Student: The target is a glutamyl/glutaminyl-tRNA synthetase class Ib catalytic domain-containing protein from Bacillota.

Target sequence: MSFEKLAKLIYPNMDKNPKYYFEKYPKRNLPEGAKVTRYAPSPTGFQHIGSVFSAIIDERLANQSGGVFYIRVEDTDQKREIKGAVEDTIETMHKFGLNFHEGMVSRYESKGDYGPYRQSEREEIYKTFVYDLIKKGLAYPCFCTAQELGELRRKTE

Starting minibinder sequence: RRDRDEVAFEDPDGTVFVARLSEEVVRALAFLADADFVVLDPDGRPLPGADGRSSPLPIRVLRR

A model of the two together, with the target as the first chain:
């Protein structure tokens, strides 16, 4: 089976390519040396003081360099998502004086031109890039059992 | 997939993929995980933040 046929079997009906997304999300027009940093909380619990401290560092790096600090909610484990956690996270960051230039501003609303700012909503982008890698022979599916998948996850930690 | 030059990552549907590291793979995975807002060098590697305290930049990805 050719790599192209394999890619179409896995993700049929792909109508975009990586070029589309590189053009849709061009490099930002920022000063030389500007940093784009992010805070990527999971909506599955309370924010730890260490996470807030890391976010402060990232916010300062972006602001001191004339860049962008954004929030993107890592909500790919929707079984563990806690109602109100996104809102609580945003409120907590504001209480510590963190100002996002882009990202989620409430549970369902976001601000910025480089969205979506929920990881779960970026599926088409993900599939477009993976389809291209498979078509080129650079990636292949692993039909792992749940046990084998657990072992892979532990090894990559 | 257990080789030092391979990474595994998972799509939203739970399918696991394996890719051999190269600048093209790193660029694609970085773009997917975090890097559509991060500047890459010509080799496709994410540039580090100041003092190494910026957000993590993905080189190996296995989503949970």
């Amino acid at each position: 089976m050719s790599f192209e046929k394999l890619a179409k079997l896995i993700y049929p009906n792909m109508d975009k390519n990586p070029k589309y997304y590189f053009e849709k999300y061009p490099k930002r027009n920022l000063p030389e040396g500007a940093k784009v940093t992010r805070y990527a909380p999971s909506p599955t619990g309370f924010q730890h003081i260490g996470s807030v401290f890391s976010a402060i560092i990232d916010e300062r790096l972006a602001n001191q360099s004339g860049g962008v600090f954004y929030i993107r909610v890592e909500d790919t484990d929707q079984k563990r998502e806690i109602k109100g956690a996104v809102e609580d996270t945003i409120e907590t960051m504001h209480k510590f004086g963190l100002n996002f230039h882009e990202g989620m501003v409430s549970r369902y609303e976001s601000k910025g031109d480089y969205g979506p700012y929920r990881q779960s909503e970026r599926e088409e982008i993900y599939k477009t890039f993976v389809y291209d890698l498979i078509k080129k022979g650079l990636a292949y599916p692993c039909f792992c059992t749940a046990q084998e998948l657990g072992e892979l996850r532990r090894k990559t930690e | 997939r257990r080789d030092r030059d391979e990474v595994a990552f998972e799509d939203p549907d739970g399918t696991v993929f394996v890719a051999r590291l190269s600048e093209e793979v790193v660029r694609a995975l970085a773009f997917l995980a975090d890097a559509d807002f991060v500047v890459l060098d010509p080799d496709g590697r994410p540039l580090p933040g100041a003092d190494g305290r910026s957000s993590p930049l993905p080189i190996r990805v296995l989503r949970r």

Every structure and every effect on binding here is a computed prediction, with nothing measured.

How does the first trial, E24V in the binder's helix, turn out?

Tutor: It ranks worse. The binder's E24 forms a salt bridge with target K136 and rests against L138, though it also sits near the like-charged D132. Valine leaves the binder without a reliable placement, so the salt bridge probably outweighs that repulsion. The starting design remains the current lead.

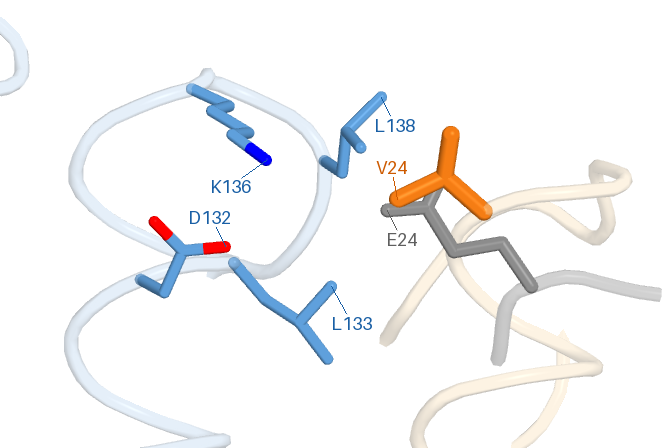
E24V is shown with the old side chain in gray, the new one in orange, and target D132, L133, K136 and L138 in blue. Only one of the repeated predictions is pictured each time, with dashes for its possible hydrogen bonds; the description keeps to bonds found in a majority of the models.

Student: What about R27E, a turn further along the helix?

Tutor: It ranks about the same and is not kept. The binder's R27 lies against target F22, whereas glutamate finds no lasting partner and the binder shifts. That arginine contact appears dispensable.

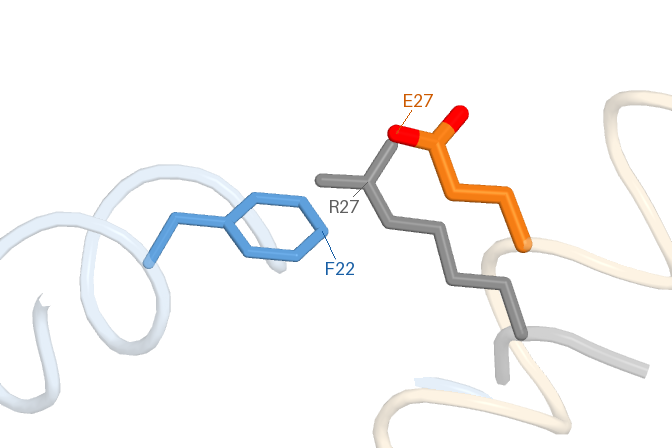
R27E is shown beside target F22.

Student: And A19I, in the second strand?

Tutor: That ranks worse. The binder's small A19 fits against target A139, and with isoleucine the prediction cannot settle on an arrangement. A bulky, branched side chain may be hard to accommodate there.

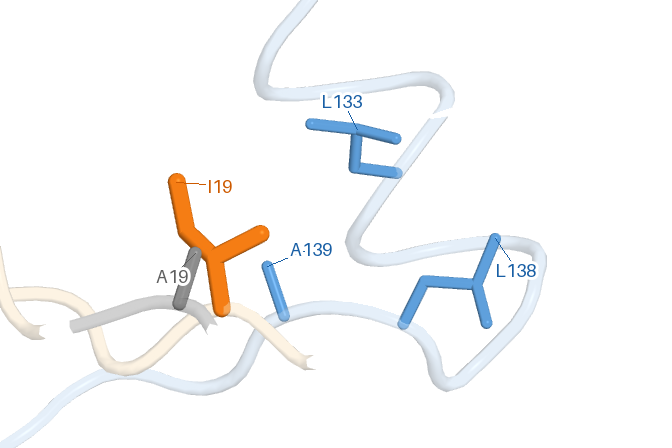
A19I appears with target L133, L138 and A139.

Student: What happens with F17E in that strand, plus D34A in the helix?

Tutor: The pair ranks worse, and the binding mode becomes uncertain. The binder's F17 nestles among target I10, V130, I134, Y140 and P141, while its D34 has no consistent contact. Putting a charge into that hydrophobic pocket is the likelier cost, though the edits are not separated.

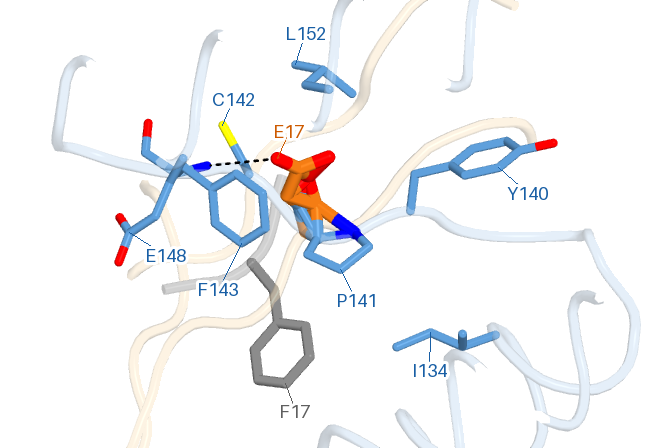
F17E is drawn with target residues including I134, Y140 and P141.

Student: How do R20P in the second strand and A35L at the helix's end fare?

Tutor: They rank better, and this becomes the current lead. Where alanine had no stable contact, the binder's L35 packs against target Y25 and makes a backbone hydrogen bond to R122. Binder position 20 stays peripheral: arginine grazes target L138, and proline grazes L138 and Y140.

The binder also shifts. Its F9 reaches target L133 and its V16 reaches C144 and T145, while its E10 loses a salt bridge to R153 and its D11 lets go of Y126. Leucine covering an aromatic surface is a plausible benefit, but neither edit can take sole credit.

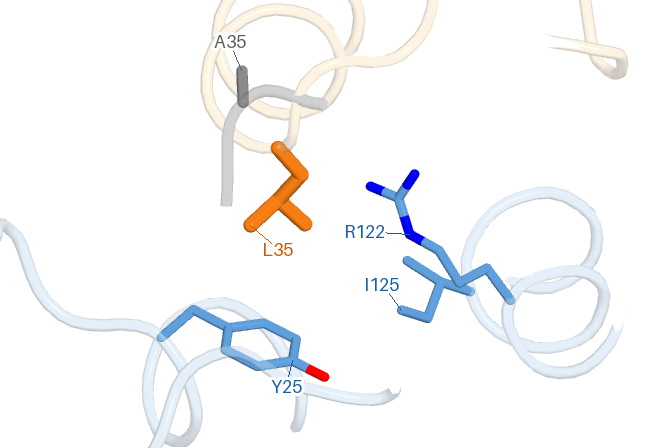
A35L is shown with target Y25, R122 and I125.

Student: What of E6Q in the first strand with L32F in the helix?

Tutor: They rank far worse than the current lead. The binder's E6 has a salt bridge to target R153, whereas neutral glutamine only brushes Y140. At binder position 32, phenylalanine keeps leucine's contact with target F129 and adds I125, and the binder moves. Either the lost charge pair or the larger ring could be responsible, so extra contact is no guarantee of improvement.

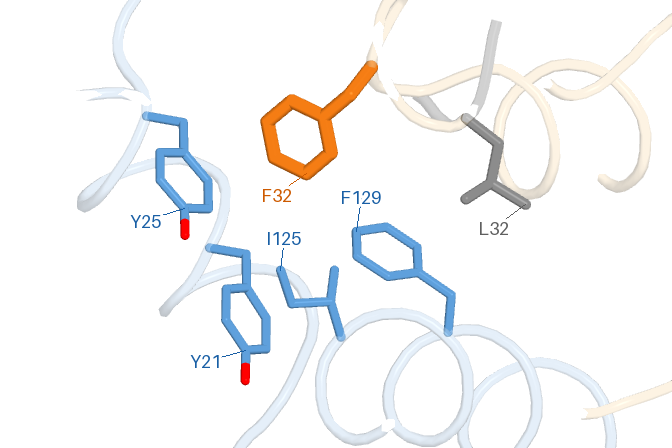
L32F appears near target Y21, Y25, I125 and F129, with the old binder laid onto the new pose.

Student: And S22R, in the loop before the helix, with F31L in the helix itself?

Tutor: This also ranks far worse, with no dependable docking. The binder's S22 has no regular partner, but its F31 sits in an aromatic cluster of target Y21, F22, Y25 and F129. Leucine is hydrophobic too, yet may lack the broad, flat face this site favors. S22R could contribute as well.

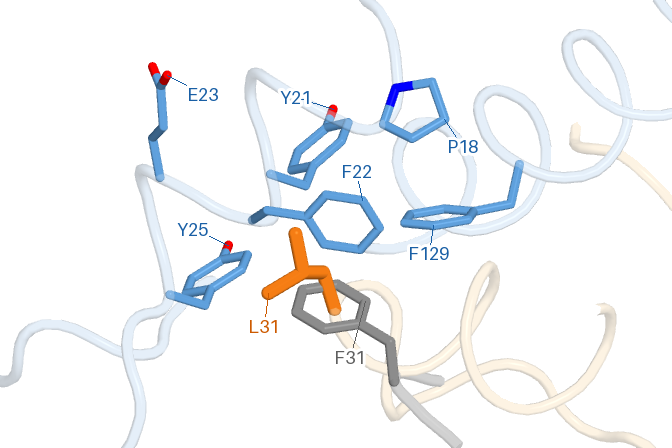
F31L is shown near target Y21, F22, Y25 and F129, with the variant laid onto the earlier design's pose.

Student: What if A19I is combined with D11N in the first strand?

Tutor: The design ranks worse. The binder's N11 keeps aspartate's hydrogen bond to target Y11 and adds packing there, while its I19 touches target L133 as well as A139. However, binder F9 loses target L133, binder F17 loses V130, and binder E10 loses its backbone hydrogen bond to Y126. Isoleucine may be crowding out useful neighbors, which fits its earlier result alone.

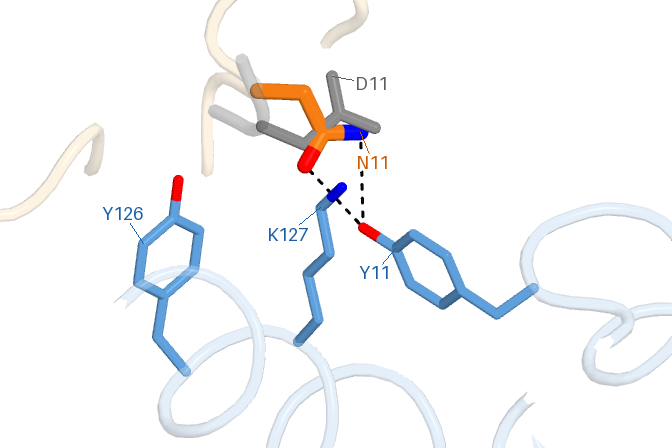
D11N is drawn with target Y11, Y126 and K127.

Student: How about F31L with R60K in the third strand?

Tutor: It ranks far worse, and the binder's placement is unresolved. Besides removing the ring from the aromatic cluster, this replaces the binder's R60, which lies against target A146 and Q147. F31L is the edit shared with the earlier drop, so suspicion falls on it.

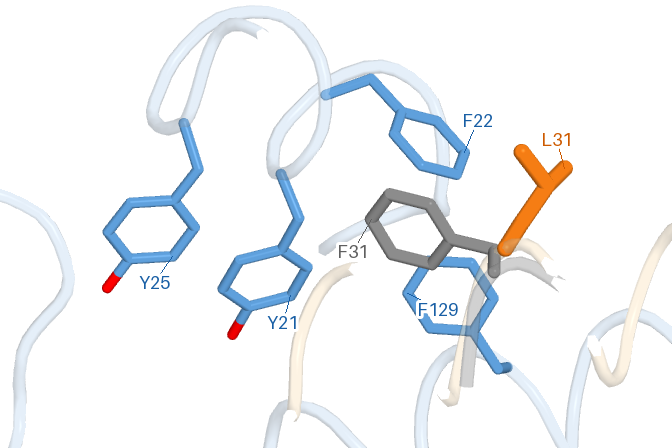
F31L appears among target Y21, F22, Y25 and F129.

Student: What do E6I and F9P, both in the first strand, do?

Tutor: Together they rank far worse, yielding no trustworthy complex. Isoleucine cannot form the salt bridge to target R153, and proline removes a ring that rests on target Y126, V130 and L133. Proline also lacks a backbone amide hydrogen, so it may disrupt the binder's sheet.

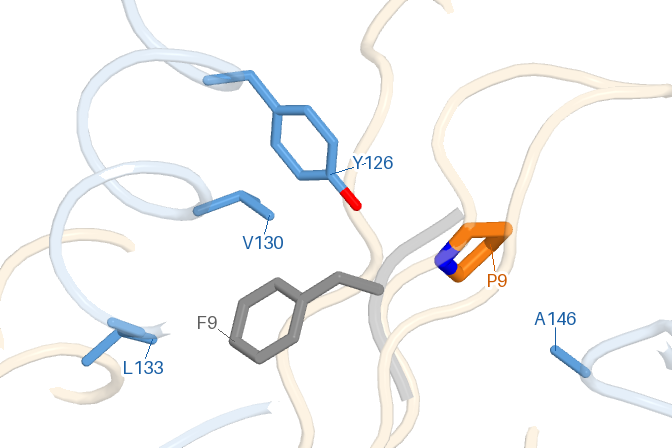
F9P is shown near target Y126, V130, L133 and A146, with the variant laid onto the earlier design's pose.

Student: And E6R with A19V?

Tutor: That pair ranks far worse, again without a clear docking position. Arginine puts a positive charge where glutamate paired with target R153, and valine adds branching where alanine met target A139. Repulsion and crowding are both reasonable guesses, consistent with the other edits at these positions.

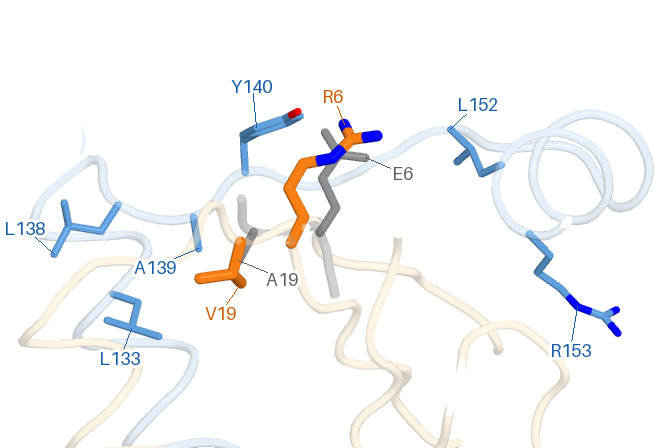
A19V and E6R are drawn with target residues including L133, A139 and R153.

Student: What about F31L with F37I, in the loop after the helix?

Tutor: The result ranks far worse, and no convincing pose emerges. The binder's F37 normally lies against target R122, I125 and Y126, so both edits remove an interface ring. Every pairing containing F31L has fallen sharply, which suggests that phenylalanine matters at binder position 31, although that edit is not isolated.

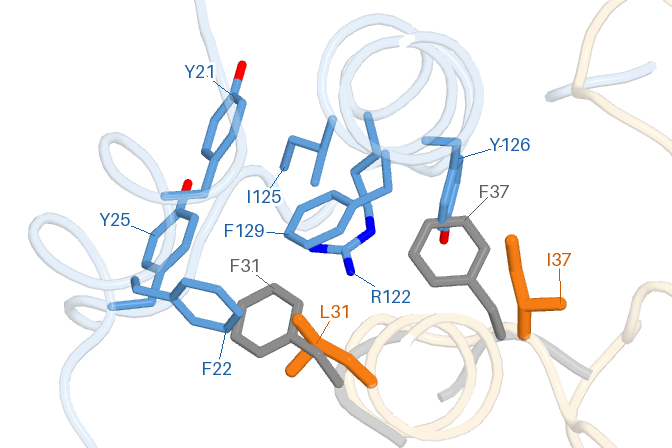
F31L and F37I appear with target residues including F22, Y25, R122, Y126 and F129.

Student: How do A30D in the helix and V38P in the following loop do?

Tutor: They rank better, and both join the current lead. Neither position holds a contact with the target before or after. Elsewhere, binder E6 gains packing on target R153 and binder R27 on F22, while binder V16 loses C144 and binder R53 loses a salt bridge to target D58. These contacts do not clearly explain the gain. Proline might stiffen the loop, but that is conjecture.

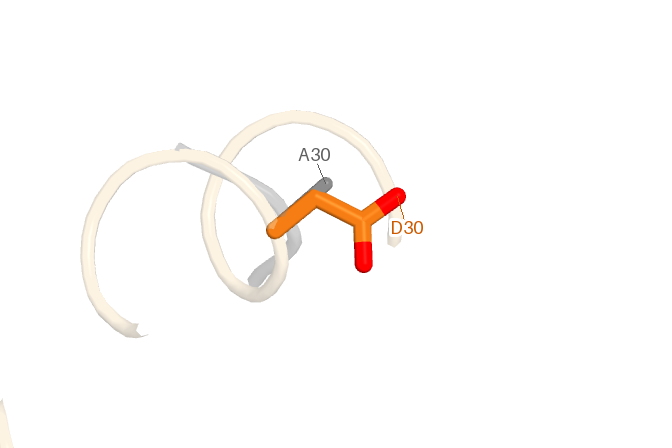
A30D is shown with no target residue close enough to draw.

Student: What comes of E24D and L35I, both in the helix?

Tutor: The ranking is essentially unchanged, so the current lead stays. The binder's D24 keeps the salt bridge to target K136 and the contact with L138, and no longer sits close to D132. Its I35 preserves leucine's contacts with target Y25 and R122. Both positions seem to accept similar chemistry.

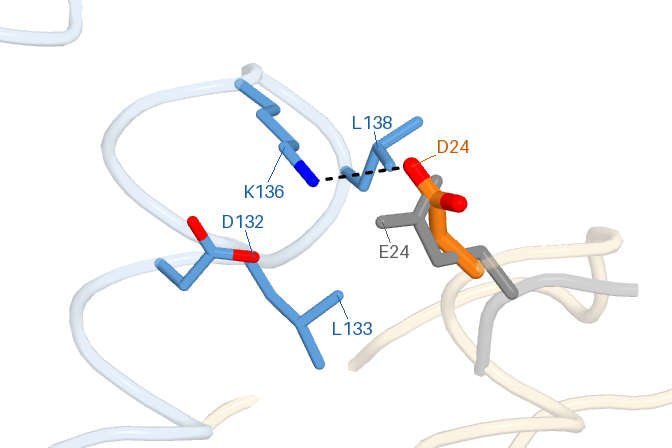
E24D is drawn with target D132, L133, K136 and L138.

Student: And P12L, in the turn between the first two strands?

Tutor: It ranks better and is carried into the current lead. The binder's proline touches target E123 and K127, whereas leucine keeps E123 and trades K127 for T76. As a lone edit, it earns the credit, perhaps because the longer side chain reaches T76 or because the turn is less constrained.

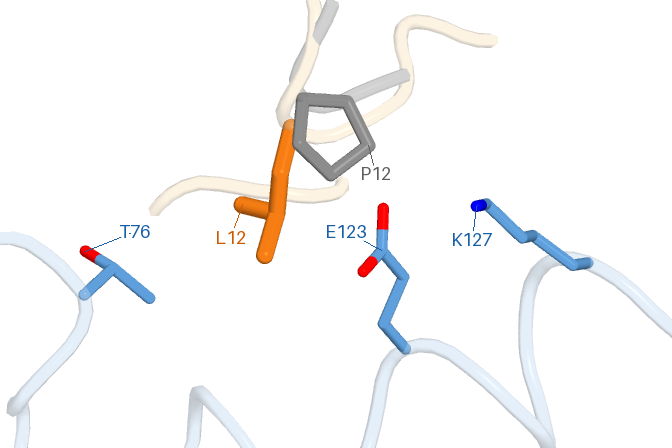
P12L appears with target T76, E123 and K127.

Student: What about E10A in the first strand with P56L in the long loop?

Tutor: They rank far worse. The local contacts do not show why: binder position 10 keeps its backbone hydrogen bond to target Y126, and position 56 still meets target T76 and Q119. Farther away, the losses include binder D43's salt bridge to target R154 and binder E6's packing on R153. Removing proline may loosen the loop, but E10A cannot be excluded.

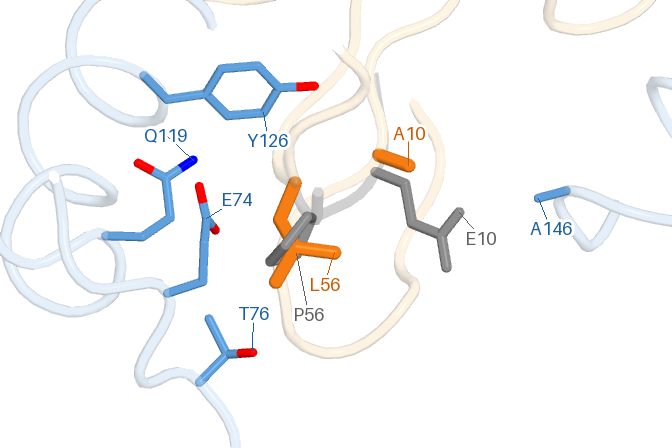
P56L and E10A are shown with target E74, T76, Q119, Y126 and A146.

Student: How does E24V alone fare on the current lead?

Tutor: Here it ranks far worse, leaving the binder with no assured position. Valine again gives up the salt bridge to target K136. Since aspartate keeps that bridge and is tolerated, negative charge seems more important than side-chain length at binder position 24.

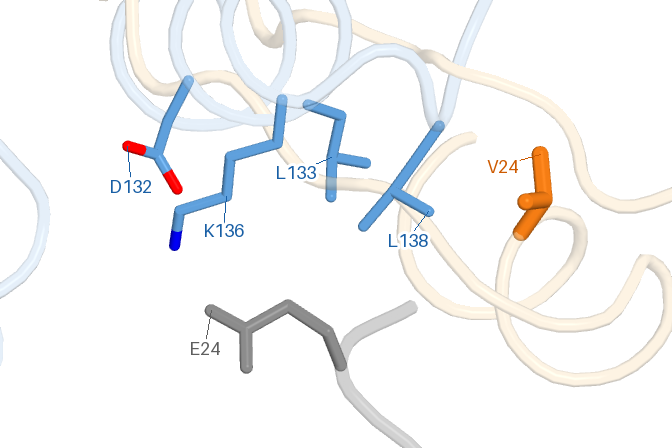
E24V appears near target D132, L133, K136 and L138, with the variant laid onto the earlier design's pose.

Student: And the helix edits R27K and F31E?

Tutor: This combination ranks worse. The binder's K27 loses arginine's contact with target F22. Its E31 still touches target F22 and F129 but gives up Y21 and Y25. A carboxylate is probably a poor match for the aromatic cluster, and the neutral R27E result makes F31E the likelier cause. The contacts do not explain why the drop is smaller than in the F31L trials.

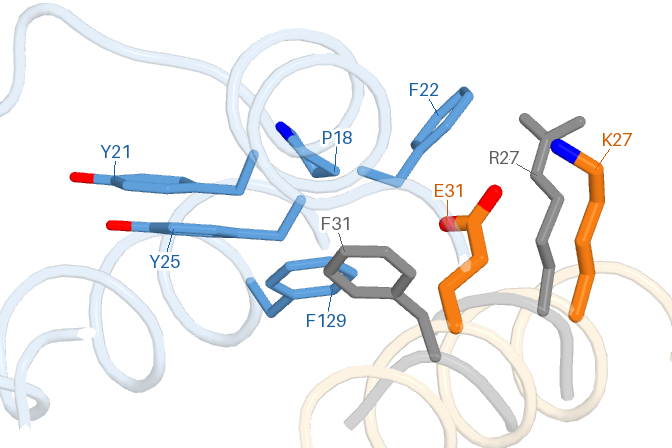
F31E and R27K are drawn with target P18, Y21, F22, Y25 and F129.

Student: What happens with P56E and P58L in the long loop?

Tutor: They rank worse and are dropped. The binder's E56 hydrogen bonds to target T76, replacing proline's packing there and its backbone hydrogen bond to Q119. Binder position 58 retains its backbone hydrogen bond to target Y126. Both trials that replace P56 lose ground, hinting that loop rigidity helps, though each includes another edit.

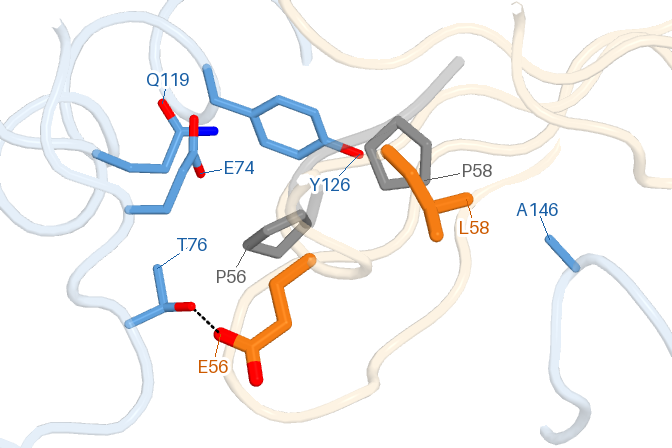
P56E and P58L appear with target E74, T76, Q119, Y126 and A146.

Student: Which design is best overall?

Tutor: The one carrying P12L, R20P, A30D, A35L and V38P. It ranks far better than the start, and its interface is predicted with confidence.

Final sequence: RRDRDEVAFEDLDGTVFVAPLSEEVVRALDFLADLDFPVLDPDGRPLPGADGRSSPLPIRVLRR

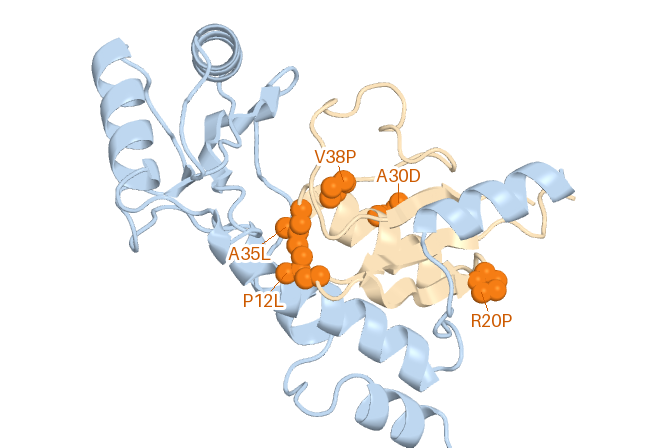
The whole final complex is shown with the target in pale blue, the binder in pale orange, and side chains that differ from the start as orange spheres.

Student: So what does this target want from a binder?

Tutor: The predictions favor aromatic side chains on its hydrophobic surfaces. Binder F31 sits among target Y21, F22, Y25 and F129, and binder F17 fills the pocket around target I10, V130, I134 and Y140. Binder F9 covers target Y126, V130 and L133, and binder F37 lies on target R122, I125 and Y126. Alongside them, binder V16 and V18 pair their backbones with target C142 and Y140.

Around that core, they favor acidic residues facing the target's basic ones: binder E6 with target R153, glutamate or aspartate at binder position 24 with target K136, and the unedited binder D36 with target R38 and R72. In the binder, they also favor leucine at 12, leucine or isoleucine at 35, a small alanine at 19, and probably proline at 56.

The edits to avoid are those that remove or reverse the charge at binder positions 6 and 24, add bulk at 19, put proline at 9, or swap the interface rings for charged or aliphatic side chains. Much of that evidence comes from paired edits, so the firmest predicted preferences are leucine at 12, alanine at 19 and an acidic residue at 24.